Mutating a minibinder against a DUF1318 domain-containing protein from Robiginitomaculum sp.

Target sequence: MMKLATKFTSAVLALSLSVGGFALSASYASVAMAQTTSSKAIVDQAKTDNLVGERIDGYLALVNANAPAHVQAAVNEINIRRKSVYTKLARSGGTEVAVIARLSGEKLIAKAAPSTKIMGDDGVWRTR

Starting binder: DDDDDDFDIDDLRDLLDVYQDIYDDLRRKLRSRGAGSDEAAAIIALLKALKPVIKAMKKILRSS

The two are predicted to dock like this:
Amino acid sequence: MMKLATKFTSAVLALSLSVGGFALSASYASVAMAQTTSSKAIVDQAKTDNLVGERIDGYLALVNANAPAHVQAAVNEINIRRKSVYTKLARSGGTEVAVIARLSGEKLIAKAAPSTKIMGDDGVWRTR
Amino acid sequence: DDDDDDFDIDDLRDLLDVYQDIYDDLRRKLRSRGAGSDEAAAIIALLKALKPVIKAMKKILRSS
């Protein structure tokens, strides 16, 4: 019952259940978000909350260690998926995974919403 | 290897946008200056690798 998806309720409340009343759905929204919310959606919200950022090397990272466990799990899942795609492209293209990952990271940073945390080559978080 | 259906639709749309932009940038680099013969070969290999992935993503998104 923590700092659940109350900030999410205005945007994603209508997920798996027909939620007519927002006050009724506070606990349902938490369960529904845990059950139906994709790792992509969790990360996108976490970027808005400055909990997660994009590194230029192509991978997500936690901006600070206090991120909730489900955010960390979503980051890990997406990074695994990213690495799988980068590896397939590198193999097919005759190049290194890091090359593909860097190309992808540059675009992910360029497409990030304003205020998203990003990390360049110097290892320092900045706001985009 | 099964790589096409591992993503949800919103994630797939964002990835397609990224890889389409990479593809377009590599084509532009190859076209406008070529970057030289050695780099051109590397660019062509990457374009060949990207094209079927982009095509598969577009097909999935169009049929969803």

All structures and outcomes here are computed predictions, and none has been confirmed by experiment.

What does tyrosine in place of Asp14, in the binder's first helix, do?

Result: Predicted binding is unchanged, so the starting design remains the parent. Asp14 forms a salt bridge with the target's Lys40, whereas tyrosine lies against Lys40 and Leu108. The new packing may offset the lost charge pair.

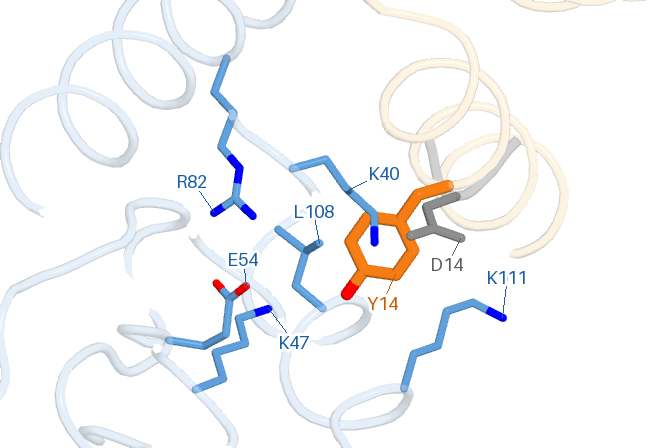
Tyrosine in place of Asp14 near target Lys40 and Leu108, with the old side chain gray, the new one orange and target residues blue. Only one of the repeated predictions is pictured each time, with dashes for its possible hydrogen bonds; the text follows the consensus of the predictions, so the two can differ.

What about glutamine in place of Phe7 and serine in place of Asp8, in the binder's opening loop?

Result: The modelled interface deteriorates, and the candidate is dropped. Gln7 reaches the target's Ser38, but Ser8 loses the aspartate's hydrogen bond to that residue and only grazes Arg81. That lost bond may be the cost.

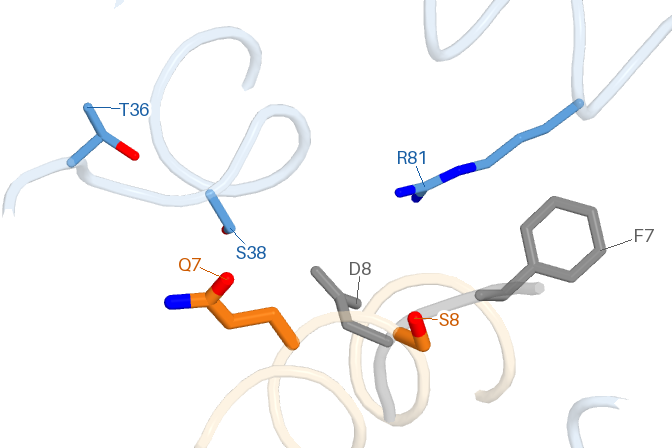
Glutamine in place of Phe7 and serine in place of Asp8, with target Ser38 and Arg81.

Does glutamate in place of Asp6, in the same loop, matter?

Result: Predicted binding stays level, and the parent stands. Asp6 has no lasting contact, and the longer glutamate merely brushes the target's Arg81.

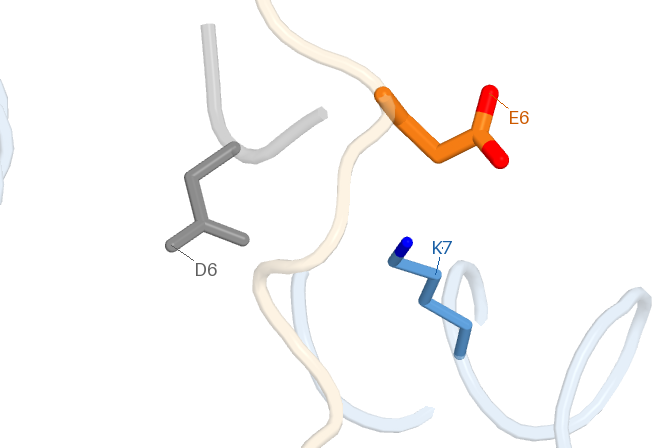
Glutamate in place of Asp6, with target Lys7.

How does the binder fare with tyrosine in place of loop residue Asp2 and leucine in place of first-helix Ile22?

Result: It is predicted to bind about as well, and neither mutation is kept. Position 2 stays free, while Leu22 retains the target's Leu103 but loses Lys107. In the shifted pose, binder Tyr19 gains a hydrogen bond to target Ser104 and binder Asp11 loses its salt bridge to target Arg81, changes that may cancel.

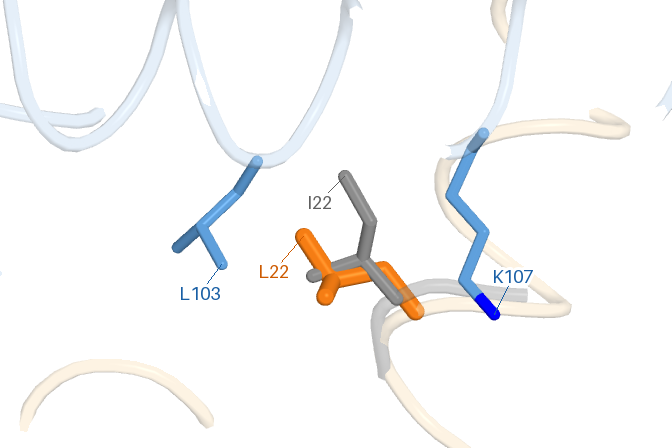
Leucine in place of Ile22, with target Leu103 and Lys107.

What follows from leucine in place of Phe7?

Result: The modelled interface is no better or worse, so phenylalanine stays. Neither side chain holds a steady contact with the target from this loop position.

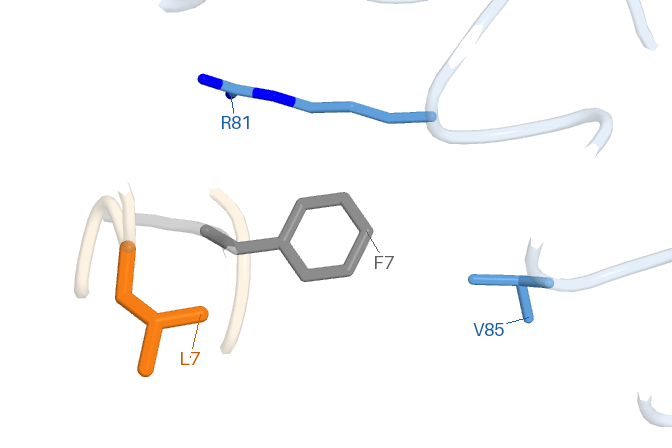
Leucine in place of Phe7, with target Arg81 and Val85.

What happens with asparagine in place of Leu46, in the binder's second helix?

Result: This is predicted to diminish binding and is discarded. Leu46 lightly touches the target's Gly93, Thr95 and Ile100, and with asparagine the binder has no reliable placement. A small polar amide probably suits this partly hydrophobic spot less well.

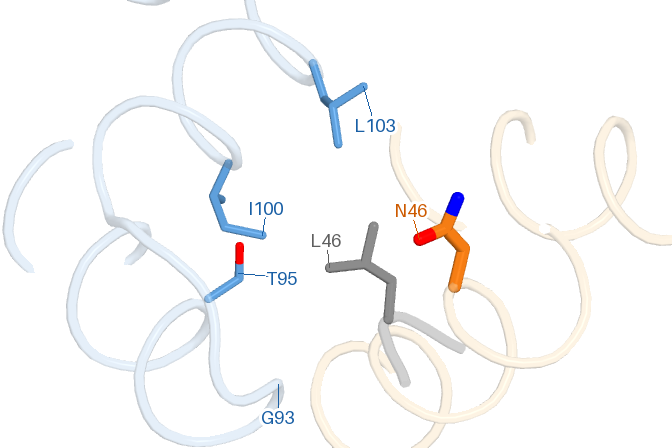
Asparagine in place of Leu46, with target Gly93, Thr95 and Ile100.

And glutamine in place of its neighbor Ala45?

Result: Predicted binding is improved, and this candidate becomes the parent. The pose shifts, but both side chains rest against the target's Gly93, so the contacts do not explain the gain.

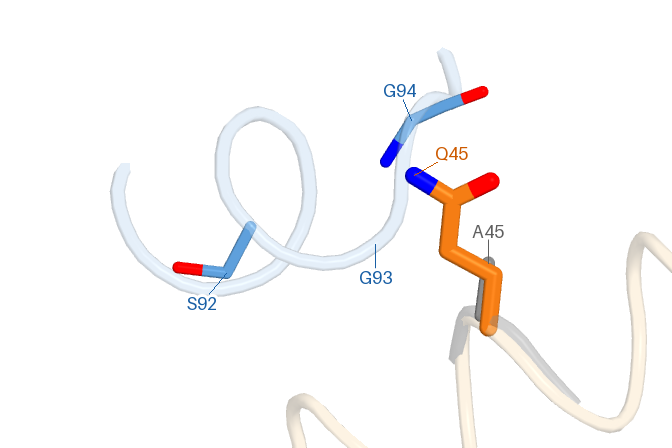
Glutamine in place of Ala45, with target Ser92, Gly93 and Gly94.

What comes of serine in place of Asp17 and glutamine in place of Asp25, both in the first helix?

Result: The candidate is predicted to bind far more weakly and is set aside. The aspartates form salt bridges with the target's Lys111 and Lys107, respectively, and the neutral replacements leave the pose uncertain. Charge pairing along these lysines probably matters, though the two losses cannot be separated.

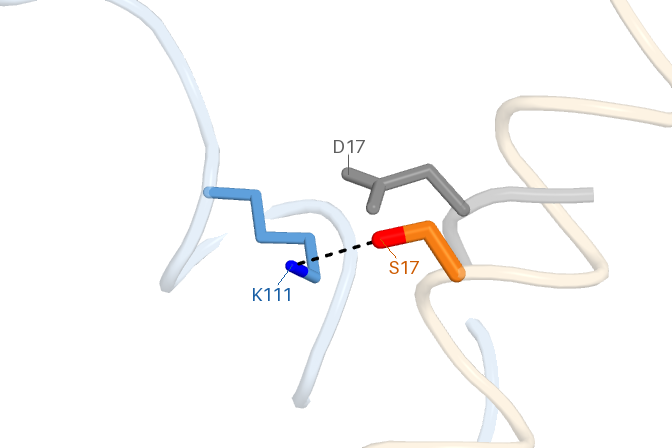
Serine in place of Asp17, with target Lys111.

What is the effect of asparagine in place of Asp1, at the binder's tip, and alanine in place of Asp14?

Result: Predicted binding is greatly reduced, with no dependable pose, and the parent stays. Asp1 has no stable contact, whereas Asp14 pairs with the target's Lys40 despite the like charge of nearby Asp44. Since tyrosine is tolerated at 14, alanine may simply be too short to engage Lys40, although Asn1 could contribute.

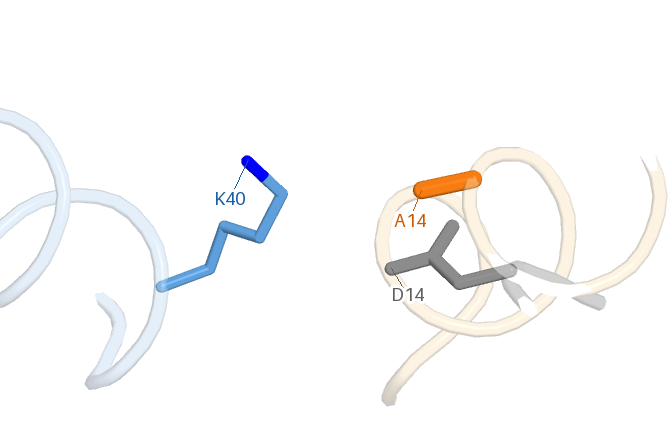
Alanine in place of Asp14, with target Lys40.

How does phenylalanine in place of Tyr19, in the first helix, compare?

Result: The modelled interface improves, making this the new parent. The ring keeps the target's Val85 and Leu89 and adds Tyr86. Without its hydroxyl, it probably settles more easily into this hydrophobic patch.

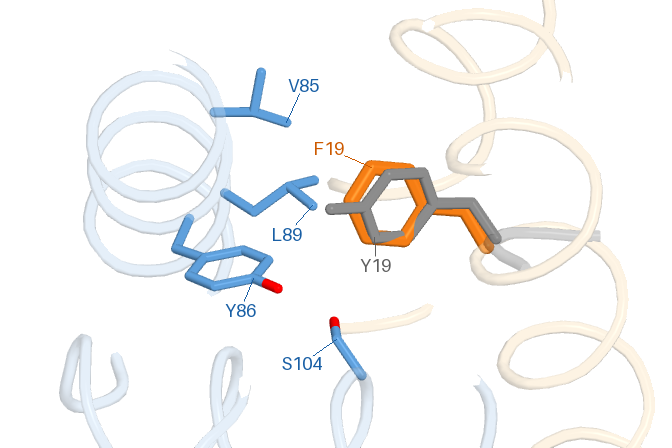
Phenylalanine in place of Tyr19, with target Val85, Tyr86 and Leu89.

What about phenylalanine in place of Asp11 and tryptophan in place of Phe19, both in that helix?

Result: The pair is predicted to diminish binding sharply and is dropped. In the parent, Asp11 touches the target's Lys40 and Phe19 meets Val85, Tyr86 and Leu89, but the candidate finds no convincing pose. Tryptophan may crowd the patch, or the lost acid may be responsible.

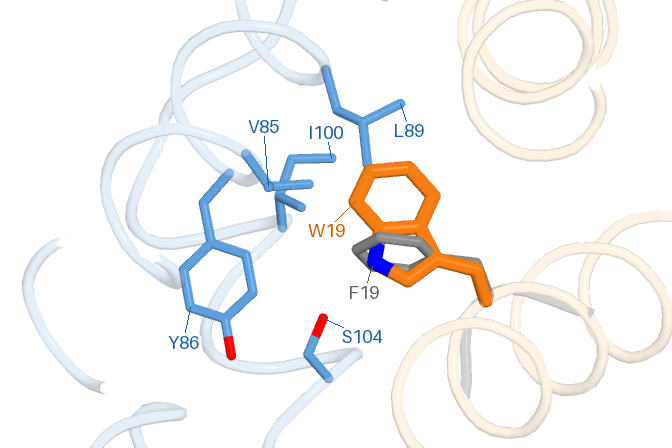
Tryptophan in place of Phe19, with target Val85, Tyr86 and Leu89.

What do leucine in place of Asp11 and histidine in place of Gln45 do?

Result: The modelled interface deteriorates greatly, so the parent is retained. Leu11 moves from the target's Lys40 to Arg81, whose charge it cannot balance, and His45 loses Gly93. Binder Asp8 also gives up its hydrogen bond to target Ser38. Either mutation could be behind the decline.

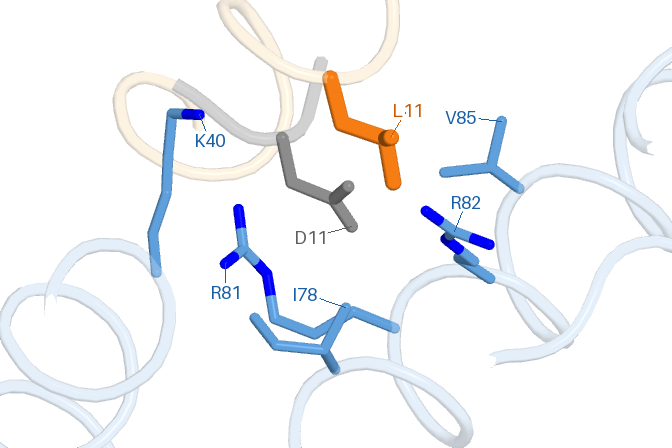
Leucine in place of Asp11, with target Lys40 and Arg81.

How does the second helix take tyrosine in place of Leu46 and tryptophan in place of Val53?

Result: Predicted binding is reduced, and neither is carried forward. Tyr46 trades the target's Ile100 for a hydrogen bond to Thr95, while Trp53 spreads from Leu89 onto Val85 and Lys88. The bulky rings may displace the binder, whose Asp8 loses its hold on target Ser38 and Lys40, though it gains a salt bridge to Arg81.

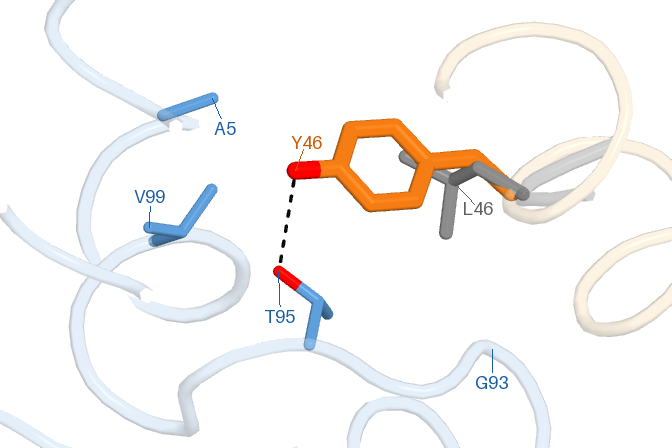
Tyrosine in place of Leu46, with target Gly93, Thr95 and Val99.

What happens with tryptophan in place of Ile22 and valine in place of Asp25?

Result: The binder is predicted to bind much more weakly, and the candidate is abandoned. Ile22 nestles against the target's Leu103 and Lys107, and Asp25 pairs with that lysine. The mutated binder cannot be placed with confidence, perhaps through crowding, the missing salt bridge or both.

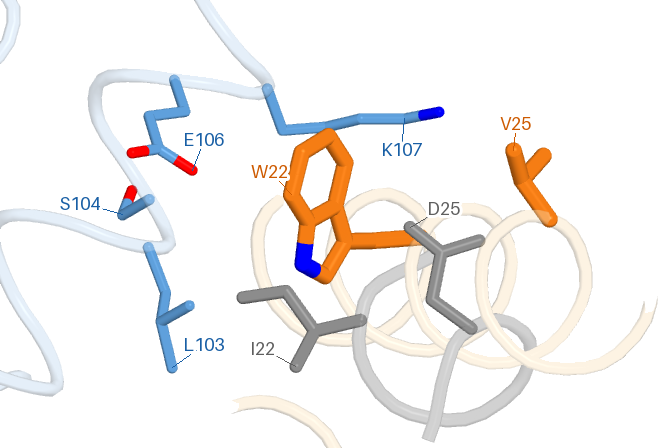
Tryptophan in place of Ile22 and valine in place of Asp25, with target Leu103 and Lys107.

What does leucine in place of Asp8 do by itself?

Result: It is predicted to diminish binding, so aspartate stays. Asp8 hydrogen-bonds to the target's Ser38 and the backbone of Lys40. Leucine can accept neither bond and loses steady contact, which suggests that this position is a polar anchor.

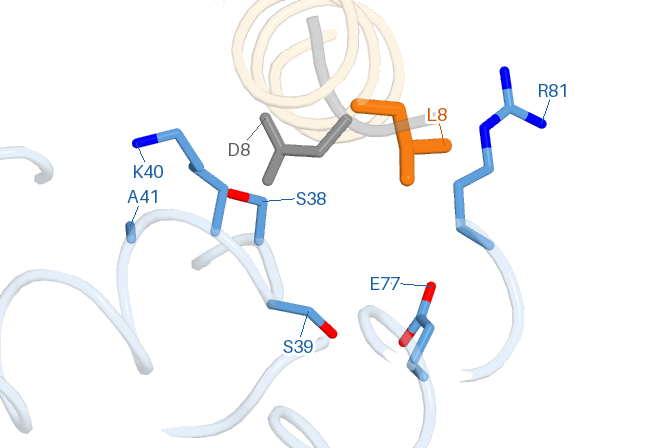
Leucine in place of Asp8, with target Ser38 and Lys40.

What comes of glutamate in place of Asp11 and phenylalanine in place of Leu15, a helical turn apart?

Result: Together they are predicted to boost binding greatly, and the candidate becomes the parent. Glu11 keeps the target's Lys40 and adds a salt bridge to Arg81. Phe15 lies against Arg82 and Val85, where leucine had no lasting contact. Longer reach plausibly helps at both positions, but the credit cannot be divided.

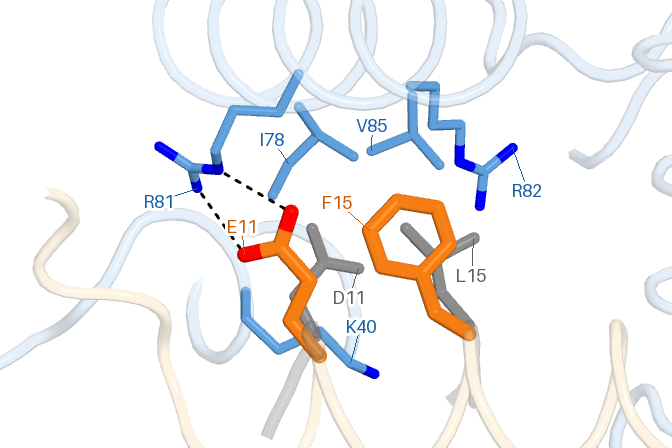
Glutamate in place of Asp11 and phenylalanine in place of Leu15, with target Lys40, Arg81, Arg82 and Val85.

What about lysine in place of Glu11 and methionine in place of Ile22?

Result: Predicted binding falls steeply, no trustworthy pose emerges, and the parent stands. Lysine brings a positive charge to where glutamate sits by the target's Lys40 and Arg81, so repulsion is a likely cause. Methionine may also disturb the fit against Leu103, Ser104 and Lys107.

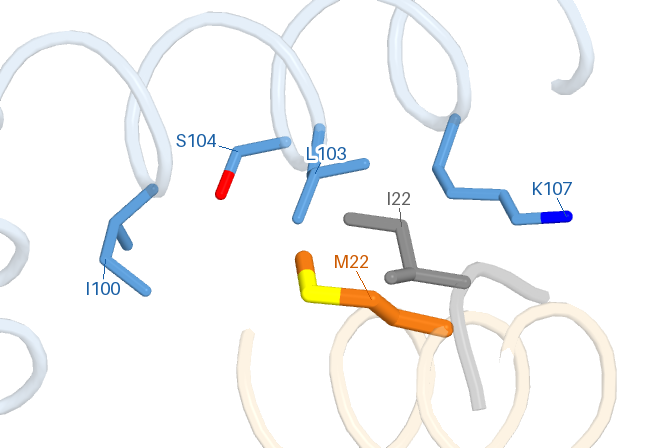
Methionine in place of Ile22, with target Leu103, Ser104 and Lys107.

How does the opening loop respond to phenylalanine in place of Asp2 and glutamate in place of Asp8?

Result: The candidate is predicted to bind more tightly, and both mutations are kept. Phe2 meets the target's Val85, where aspartate was unengaged. Glu8 keeps the hydrogen bond to Ser38 and adds one to the Lys40 backbone, plus a salt bridge to Arg81. Binder Asp6 now pairs with target Lys88, while binder Phe15 leaves Val85. The better-anchored loop may explain the gain, though neither mutation is tested alone.

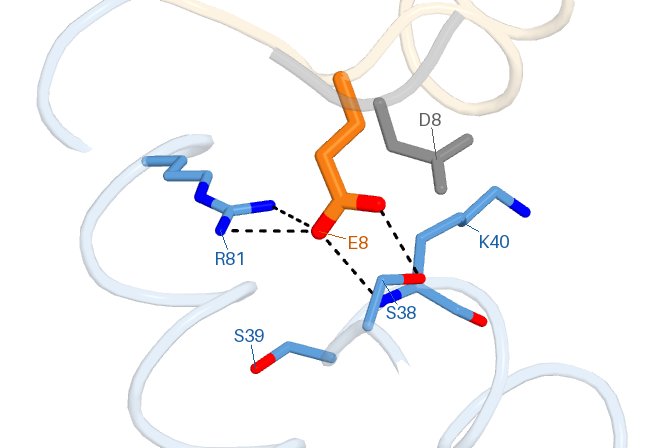
Glutamate in place of Asp8, with target Ser38, Lys40 and Arg81.

The best design overall carries Phe2, Glu8, Glu11, Phe15, Phe19 and Gln45, and is predicted to bind far more tightly than the starting binder.

Final binder: DFDDDDFEIDELRDFLDVFQDIYDDLRRKLRSRGAGSDEAAAIIQLLKALKPVIKAMKKILRSS

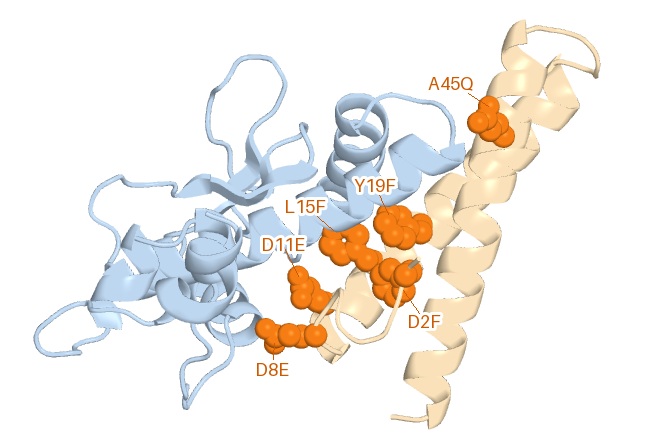
The final complex, with the target pale blue, the binder pale orange and side chains that differ from the start as orange spheres.

What does this target want from a binder?

The predictions favor acidic residues facing its positive charges: glutamates at binder positions 8 and 11 for target Lys40 and Arg81, and aspartates at 17, 21 and 25 along Lys107 and Lys111. Position 8 also accepts hydrogen bonds, and position 14 seems to need enough length to reach Lys40.

They also favor a hydrophobic center. Binder Phe19 covers target Val85 and Leu89, Phe15 meets Arg82, Tyr86 and Leu108, and Val18 and Ile22 line the stretch from Leu103 to Lys111. The loop adds Phe2 against Val85, and the second helix sets Gln45 by Gly93, Leu46 against Ile100, and Leu50 and Val53 against Leu89.

The predictions disfavor leucine at 8 and asparagine at 46. On the less certain evidence of paired mutations, they also argue against hydrophobic or positive residues at 11, alanine at 14, removing the acids at 17 and 25, and tryptophan at 19, 22 or 53.